# Mutations in a minibinder designed against Jag/EloR

The starting design is a 63-residue minibinder modelled with two helices lying against a largely helical surface of its target, the RNA-binding cell elongation regulator Jag/EloR from Heyndrickxia. All structures and outcomes here are computed predictions, untested by experiment.

Target sequence, possibly a single domain: MKEVTATGQSVEEAVEVALGKLNVTKERIEYQIIDEGKKGLFGIFGSRPAIVHVQLKPDPIEEAKIYLLEIVKQMGIDAKIEVKIEGNTAEFKLSGEKMALLIGKRGQTLNSLQLLTQLIANRVNFIIA

Starting binder sequence: SINLKDFLIPILNLWKKASPDQKKAIREFAKNFRDDIKEYYGDDDDDDEDDEMFEILLKYLKQ

Modelled complex:
């Protein structure tokens, strides 16, 4: 389950309901307020529930890996990518056949591919095995 | 040899959603890879069709 729409007496309550359904913490989600709701007289008359749409945040590292794998596949290269988190940096270790083509003359293709990947996920470095 | 039509699809998908900085990075990648393909596979393999398709891609990416 990647997303859910939830209701509650307030936006905060609706988000809490959604977190329970997704079984995640608040920092793992994004939400959009569909309706802020309205409290009636003592919550009895004229009240309207808050409605939120909640979804899991995309993981930038995993998104970058998926993107890189697709590009490399279309380059005609069957590469394996291993990801290791080193402090604030994600190391992408690439291995496989045709690595000379992936690297390119003076490393220019690899450098430009790394720049593309960094637009999706910050602080990614490539290592060739 | 590489099927350039299949290569174009992920590039164009990225281009459609790209910011100006992302578009610059996509353009540089496409240019560098075109040059590297010629070095890796040589000049005389189906060059005219591949060159024409890269020219079309690069013209599109300049917009």
């Amino acid at each position: 389950m990647k997303e859910v729409t939830a209701t509650g007496q307030s936006v905060e309550e609706a988000v809490e309901v959604a977190l329970g359904k997704l079984n995640v913490t608040k920092e793992r989600i994004e939400y959009q307020i569909i309706d802020e709701g309205k409290k009636g007289l003592f919550g009895i008359f004229g009240s309207r529930p808050a409605i939120v749409h909640v979804q899991l945040k995309p993981d930038p590292i995993e998104e970058a890996k998926i993107y890189l794998l697709e590009i490399v596949k279309q380059m005609g290269i069957d590469a394996k990518i291993e990801v290791k988190i080193e402090g604030n940096t994600a190391e992408f270790k690439l291995s496989g056949e045709k690595m000379a083509l992936l690297i390119g003359k003076r490393g220019q293709t690899l450098n430009s591919l790394q720049l593309l990947t960094q637009l999706i996920a910050n602080r990614v470095n490539f290592i060739i095995a | 040899s590489i099927n350039l039509k299949d290569f174009l699809i992920p590039i164009l998908n990225l281009w459609k959603k790209a910011s100006p900085d992302q578009k610059k990075a996509i353009r540089e990648f496409a240019k560098n890879f075109r040059d590297d393909i010629k070095e890796y596979y040589g000049d005389d393999d189906d060059d005219d069709e591949d060159d024409e398709m890269f020219e079309i891609l690069l013209k599109y990416l300049k917009q």

Binder I2, in the opening loop, rests on target M75. In the first helix, F7 meets target Q74 and M75, P10 meets I71, and L14 meets Y67. The second helix sets F29 among target I71, M75, T109, S112, L113 and L116, flanked by binder I26 and F33. Farther along, binder D36 hydrogen-bonds to target T109 and the K105 backbone, while binder E39, Y40 and Y41 reach the region of target K98, L101 and K105.

## Step 1: K38R

K38R is predicted to be harmless but brings no gain. Binder K38, in the second helix, has no consistent target contact, so exchanging one positive side chain for another plausibly matters little. The variant's placement is uncertain, and the starting design stays.

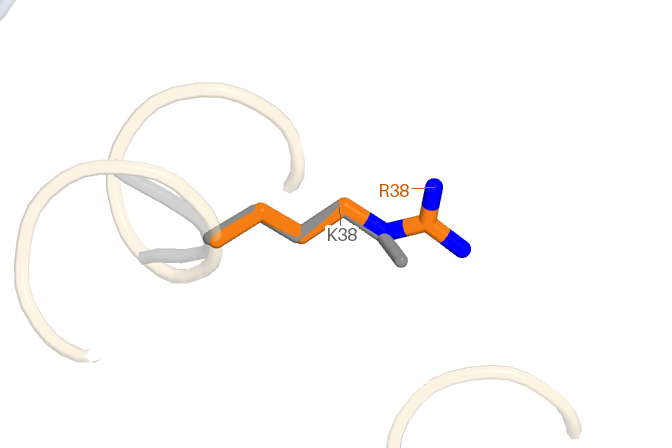
Binder K38R, with the old side chain gray and the new one orange; target residues, blue in close-ups, are too distant to appear. Dashes in these pictures mark polar contacts in a single prediction; the text follows the consensus of the predictions, so the two can differ.

## Step 2: I2M and E39Y

With I2M and E39Y, predicted affinity is about the same. Methionine keeps position 2 hydrophobic, whereas tyrosine cannot reproduce the salt bridge from E39 to target K105. That bridge may be dispensable, although the new contacts are unresolved. Neither mutation is kept.

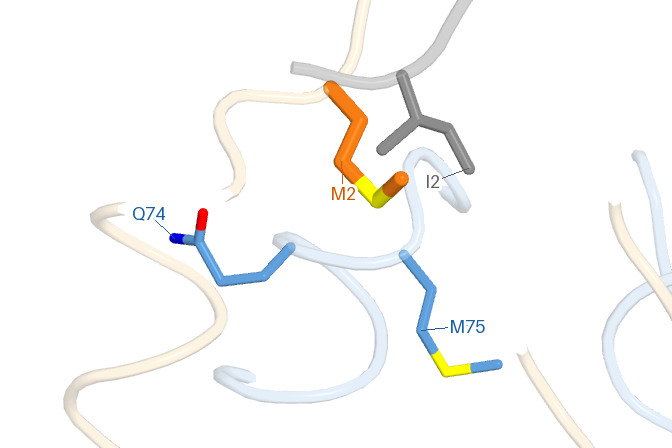
Binder I2M beside target Q74 and M75.

## Step 3: F7I and I11A

Together, F7I and I11A are predicted to be harmful and are dropped. Both shrink first-helix side chains: F7 lies against target Q74 and M75, and I11 grazes target I71. Lost hydrophobic coverage is a plausible cause, but the variant has no reliable placement to confirm it.

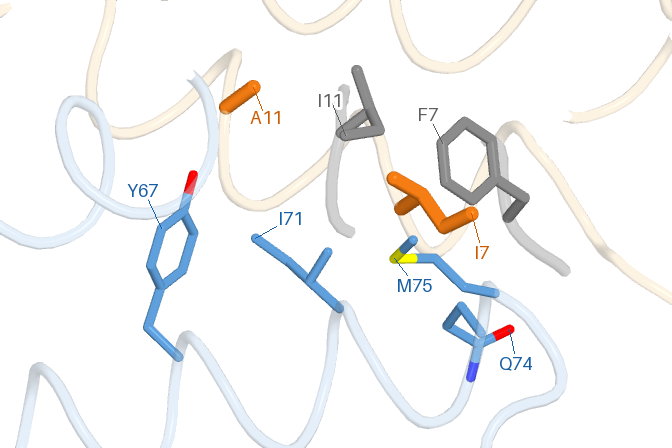
Binder F7I and I11A with target Y67, I71, Q74 and M75.

## Step 4: I2W, P10N and D21V

Combining I2W, P10N and D21V leaves predicted affinity essentially unchanged. The residue next to target M75 grows, the one on target I71 becomes polar, and a second-helix residue with no regular partner loses its charge. How they settle is unclear, and their effects could offset one another. The starting design remains.

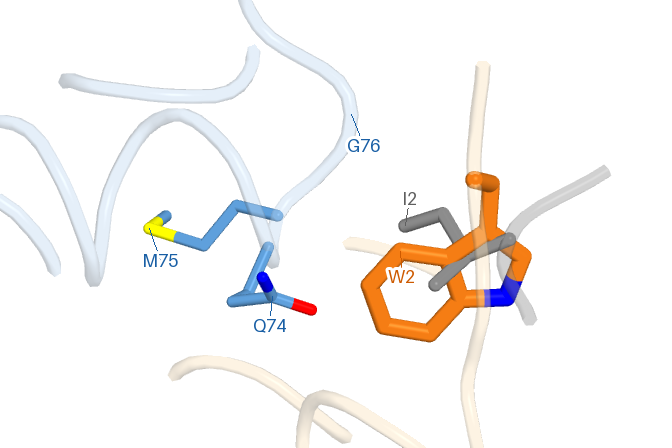
Binder I2W near target Q74, M75 and G76.

## Step 5: P10F and L14K

Predicted affinity is much higher with P10F and L14K, and this becomes the best design so far. Where proline touches only target I71, F10 spans E70, I71 and Q74. K14 preserves leucine's contact with target Y67 and adds a salt bridge to E70, while binder D21 gains contact with target L119.

The ring probably covers more surface, and removing proline may steady the helix. Lysine suits its site by offering both a hydrocarbon stem and a charged tip. This step does not separate the two contributions.

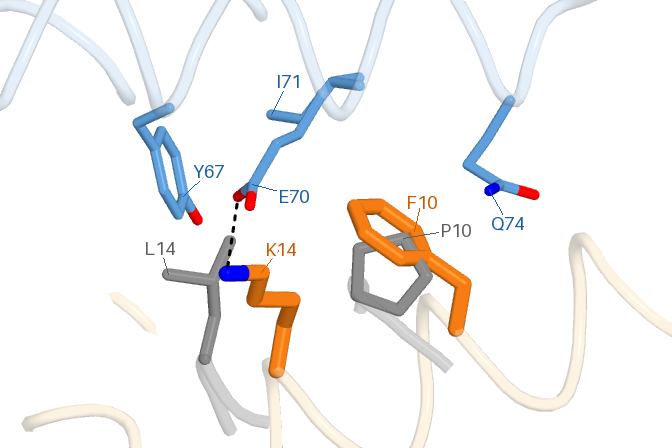
Binder P10F and L14K with target Y67, E70, I71 and Q74.

## Step 6: F10I

F10I is predicted to be very harmful, so F10 stays. The ring lying across target E70, I71 and Q74 gives way to a shorter, branched side chain, and the binder can no longer be placed reliably. Hydrophobicity alone seems insufficient here without phenylalanine's reach or flat face.

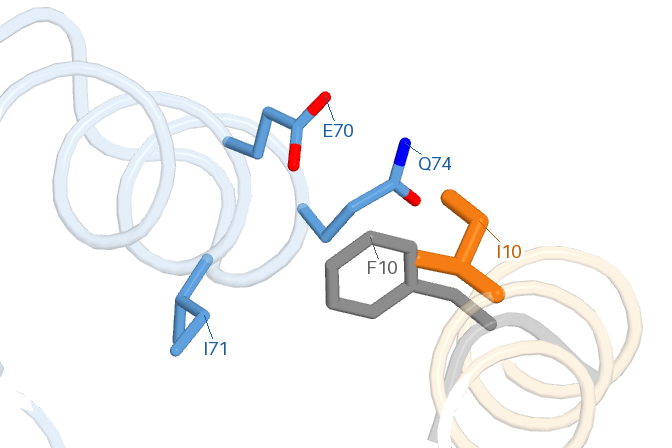
Binder F10I, laid onto the earlier design's pose, with target E70, I71 and Q74.

## Step 7: I26V

I26V gives much lower predicted affinity and is discarded. Binder I26, in the second helix, leans on target L116. Valine is just one carbon smaller, which suggests a need for close hydrophobic fit, though the variant's own contacts are uncertain.

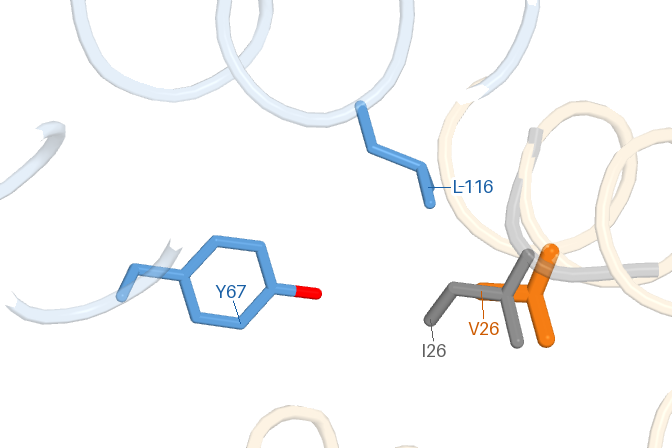
Binder I26V with target Y67 and L116.

## Step 8: D6R

D6R is predicted to be helpful and is carried forward. Aspartate at this first-helix position only brushes target Q74, whereas arginine hydrogen-bonds to it, probably owing to its longer reach. In the second helix, binder N32 and D36 also gain hydrogen bonds to target Q108, so the benefit may not be wholly local.

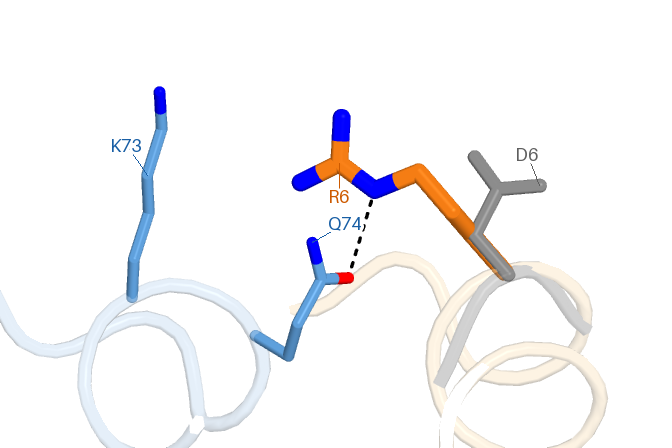
Binder D6R beside target K73 and Q74.

## Step 9: I2M, D21E and E28Q

Predicted affinity is higher with I2M, D21E and E28Q, and all three join the best design so far. Binder M2 still meets target M75, E21 still meets target L119, and position 28 still has no lasting partner. These unchanged contacts do not explain the gain, and no single mutation can be credited.

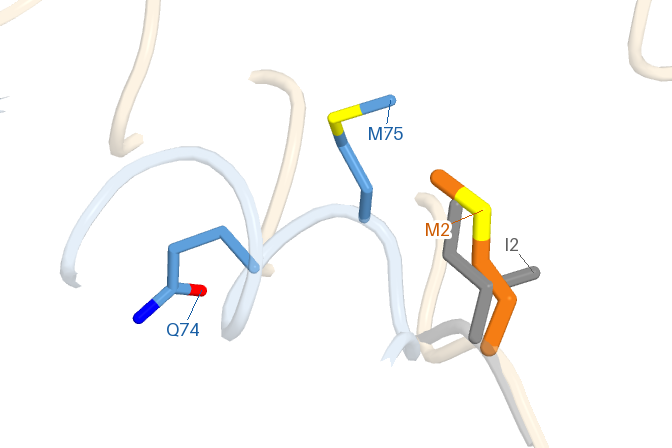
Binder I2M with target Q74 and M75.

## Step 10: K14Y, A25V and Y40D

The set K14Y, A25V and Y40D is predicted to be strongly harmful and is rejected. It removes the charge paired with target E70, adds bulk where alanine fits against target L115 and L116, and replaces the ring on target L101 with a short acid. Any of these could matter, and the modelled complex is too uncertain to distinguish them.

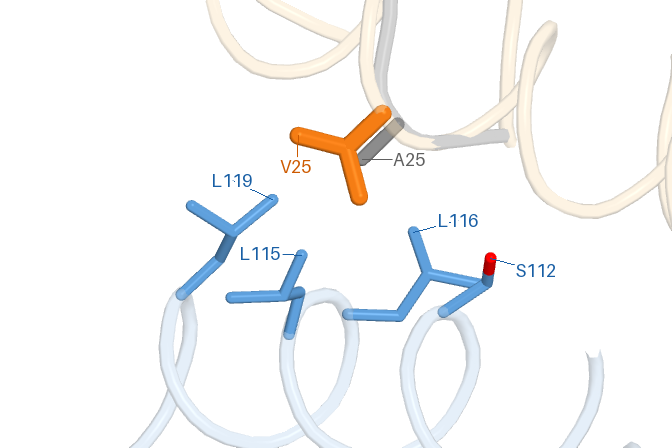
Binder A25V among target S112, L115, L116 and L119.

## Step 11: I37Y and Y40E

I37Y with Y40E lowers predicted affinity sharply, and neither is retained. Binder I37 skims target L101 and Y40 rests against it, but neither replacement holds a target contact. The backbone of binder N32 also loses its hydrogen bond to target Q108. Uncovering the nonpolar L101 may account for part of the cost.

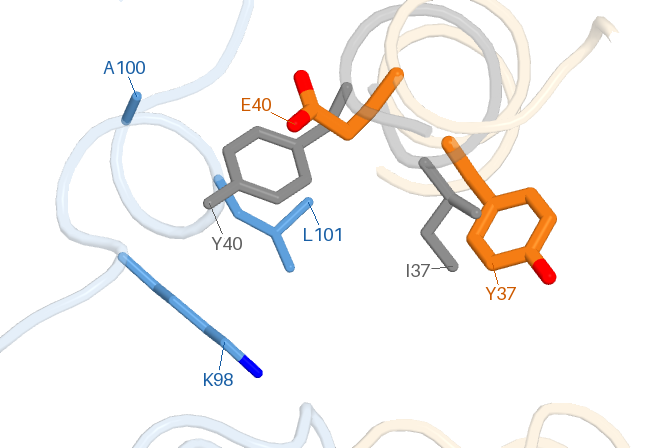
Binder I37Y and Y40E with target K98, A100 and L101.

## Step 12: K14F

On its own, K14F is predicted to be very harmful, so lysine stays. Phenylalanine keeps the contact with target Y67 and adds I71 and L116, but forfeits the E70 salt bridge. Binder R6 also comes near the like-charged target K73, and the backbone bond from binder N32 to target Q108 disappears. Charge pairing appears more valuable here than extra hydrophobic contact.

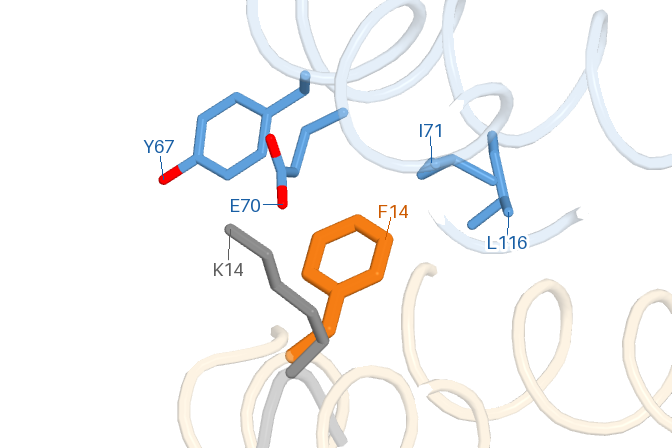
Binder K14F with target Y67, E70, I71 and L116.

## Step 13: F7S and I37M

Predicted affinity is far lower with F7S and I37M, which are set aside. Serine still touches target Q74 but not M75. Binder K14 loses its salt bridge, and binder A25 and F29 lose target L115 and I71, respectively. New contacts, including binder M37 with target L101 and binder N3 with target M75, do not compensate. The F7 ring may help seat both helices.

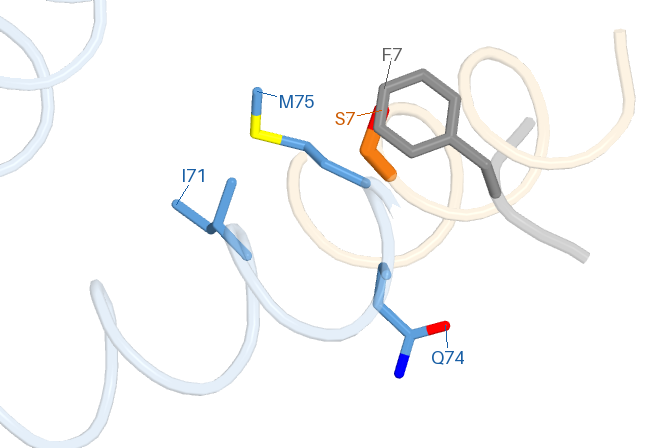
Binder F7S with target I71, Q74 and M75.

## Step 14: F7S, E21R and D35N

F7S, E21R and D35N are jointly predicted to be very harmful and are not kept. S7 again lacks contact with target M75, R21 scarcely reaches target L119, and N35 loses aspartate's marginal contact with target Q108. Binder K14, A25 and F29 suffer the same losses as in step 13, which points toward the shared F7S without isolating it.

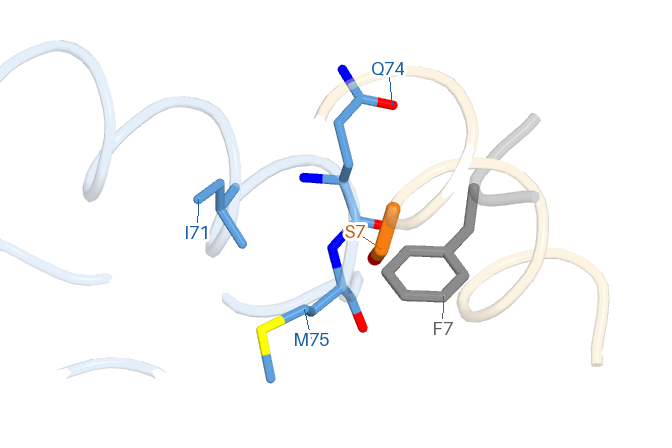
Binder F7S beside target I71, Q74 and M75.

## Step 15: F7I, F29Y and Y40D

Much lower predicted affinity follows F7I, F29Y and Y40D, leaving the best design so far unchanged. F29Y adds a hydroxyl to a ring surrounded by target I71, M75, T109, L113 and L116, where burying a polar group may be costly. However, the other two mutations remove rings from target M75 and L101, and without a dependable placement the cause stays open.

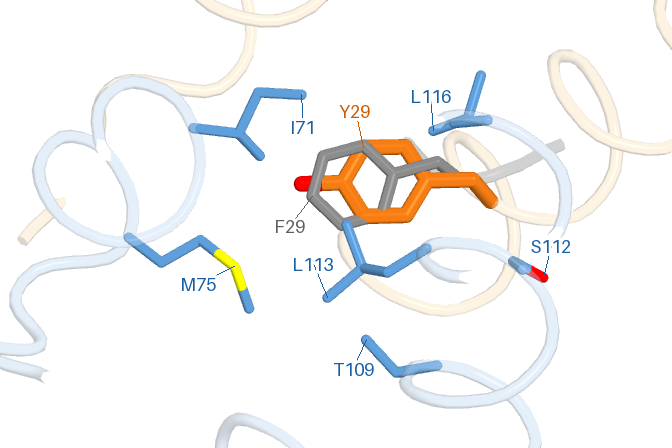
Binder F29Y among target I71, M75, T109, S112, L113 and L116.

## Step 16: F10S and K14Y

The pair F10S and K14Y is predicted to be highly harmful and is dropped. S10 retains target Q74 but loses E70 and I71. Y14 lies against target Y67 and I71 with no salt bridge, and the binder N32 backbone releases target Q108. Steps 6 and 12 suggest that both mutations could contribute.

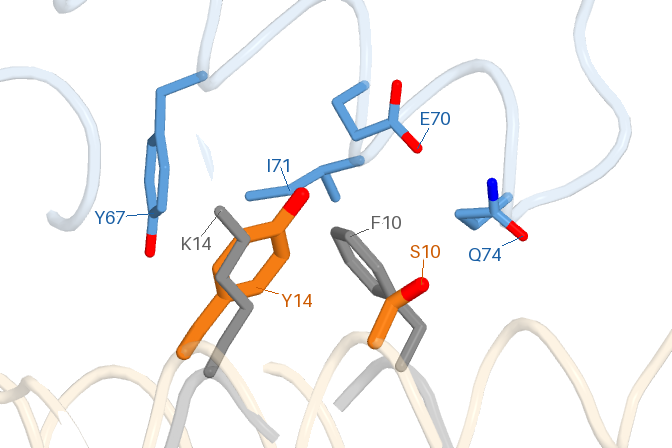
Binder F10S and K14Y with target Y67, E70, I71 and Q74.

## Step 17: F10H, A25F and N32A

With F10H, A25F and N32A, predicted affinity is much lower, and none is adopted. H10 keeps phenylalanine's neighbours but is more polar, and F25 reaches target L119 as well as L115 and L116. A32 touches target Q108 without hydrogen-bonding to it, and binder D36 loses Q108 altogether. The weakened polar network, histidine's polarity or crowding at position 25 could each be responsible.

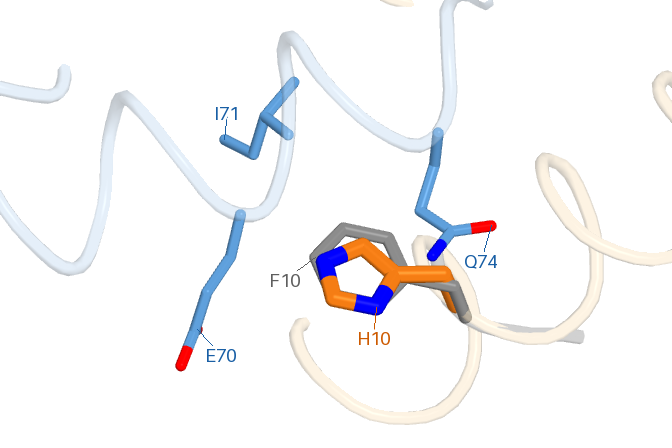
Binder F10H with target E70, I71 and Q74.

## Step 18: F29G

F29G is predicted to be severely harmful, so F29 stays. Glycine removes the side chain that bridges target I71 and M75 on one side and T109, L113 and L116 on the other. No clear binding arrangement emerges, probably because the hydrophobic centre is emptied and the helix becomes more flexible.

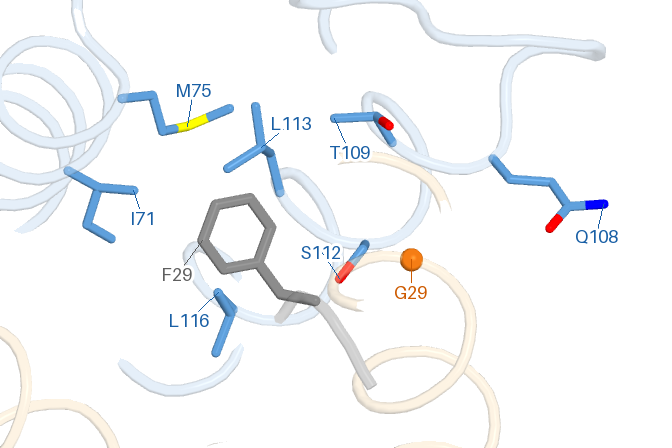
Binder F29G with target I71, M75, Q108, T109, S112, L113 and L116.

## The final design: I2M, D6R, P10F, L14K, D21E and E28Q

The best design overall is that of step 9, which includes the mutations from steps 5 and 8. Its predicted affinity is much higher than the starting design's, and its interface is modelled with confidence.

Final binder sequence: SMNLKRFLIFILNKWKKASPEQKKAIRQFAKNFRDDIKEYYGDDDDDDEDDEMFEILLKYLKQ

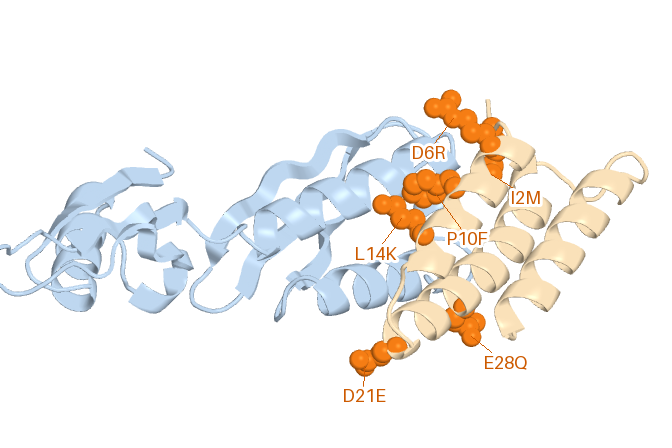
The final complex, with the target pale blue, the binder pale orange and side chains that differ from the start as orange spheres.

## What this target wants from a binder

The predictions favor close hydrophobic coverage of target I71, M75, L113 and L116, supplied by binder F7, F10, I26 and F29. Single mutations support phenylalanine at positions 10 and 29 and isoleucine at 26. The case for F7, for a small residue at 25 and for Y40 on target L101 rests on combined mutations.

Around this centre, they favor matched polar partners: lysine at binder position 14 for target E70, and arginine over aspartate at 6, although its bond to target Q74 is not among the final design's main contacts. The hydrogen bonds from binder N32 and D36 around target Q108 also appear worth preserving. Binder positions 2 and 38 seem more tolerant.

The predictions disfavor shrinking the central hydrophobic side chains, trading K14 for an aromatic residue, and combinations that put an acid at position 40. Touching more of the target is not enough when the mutation costs a well-placed salt bridge or hydrogen bond.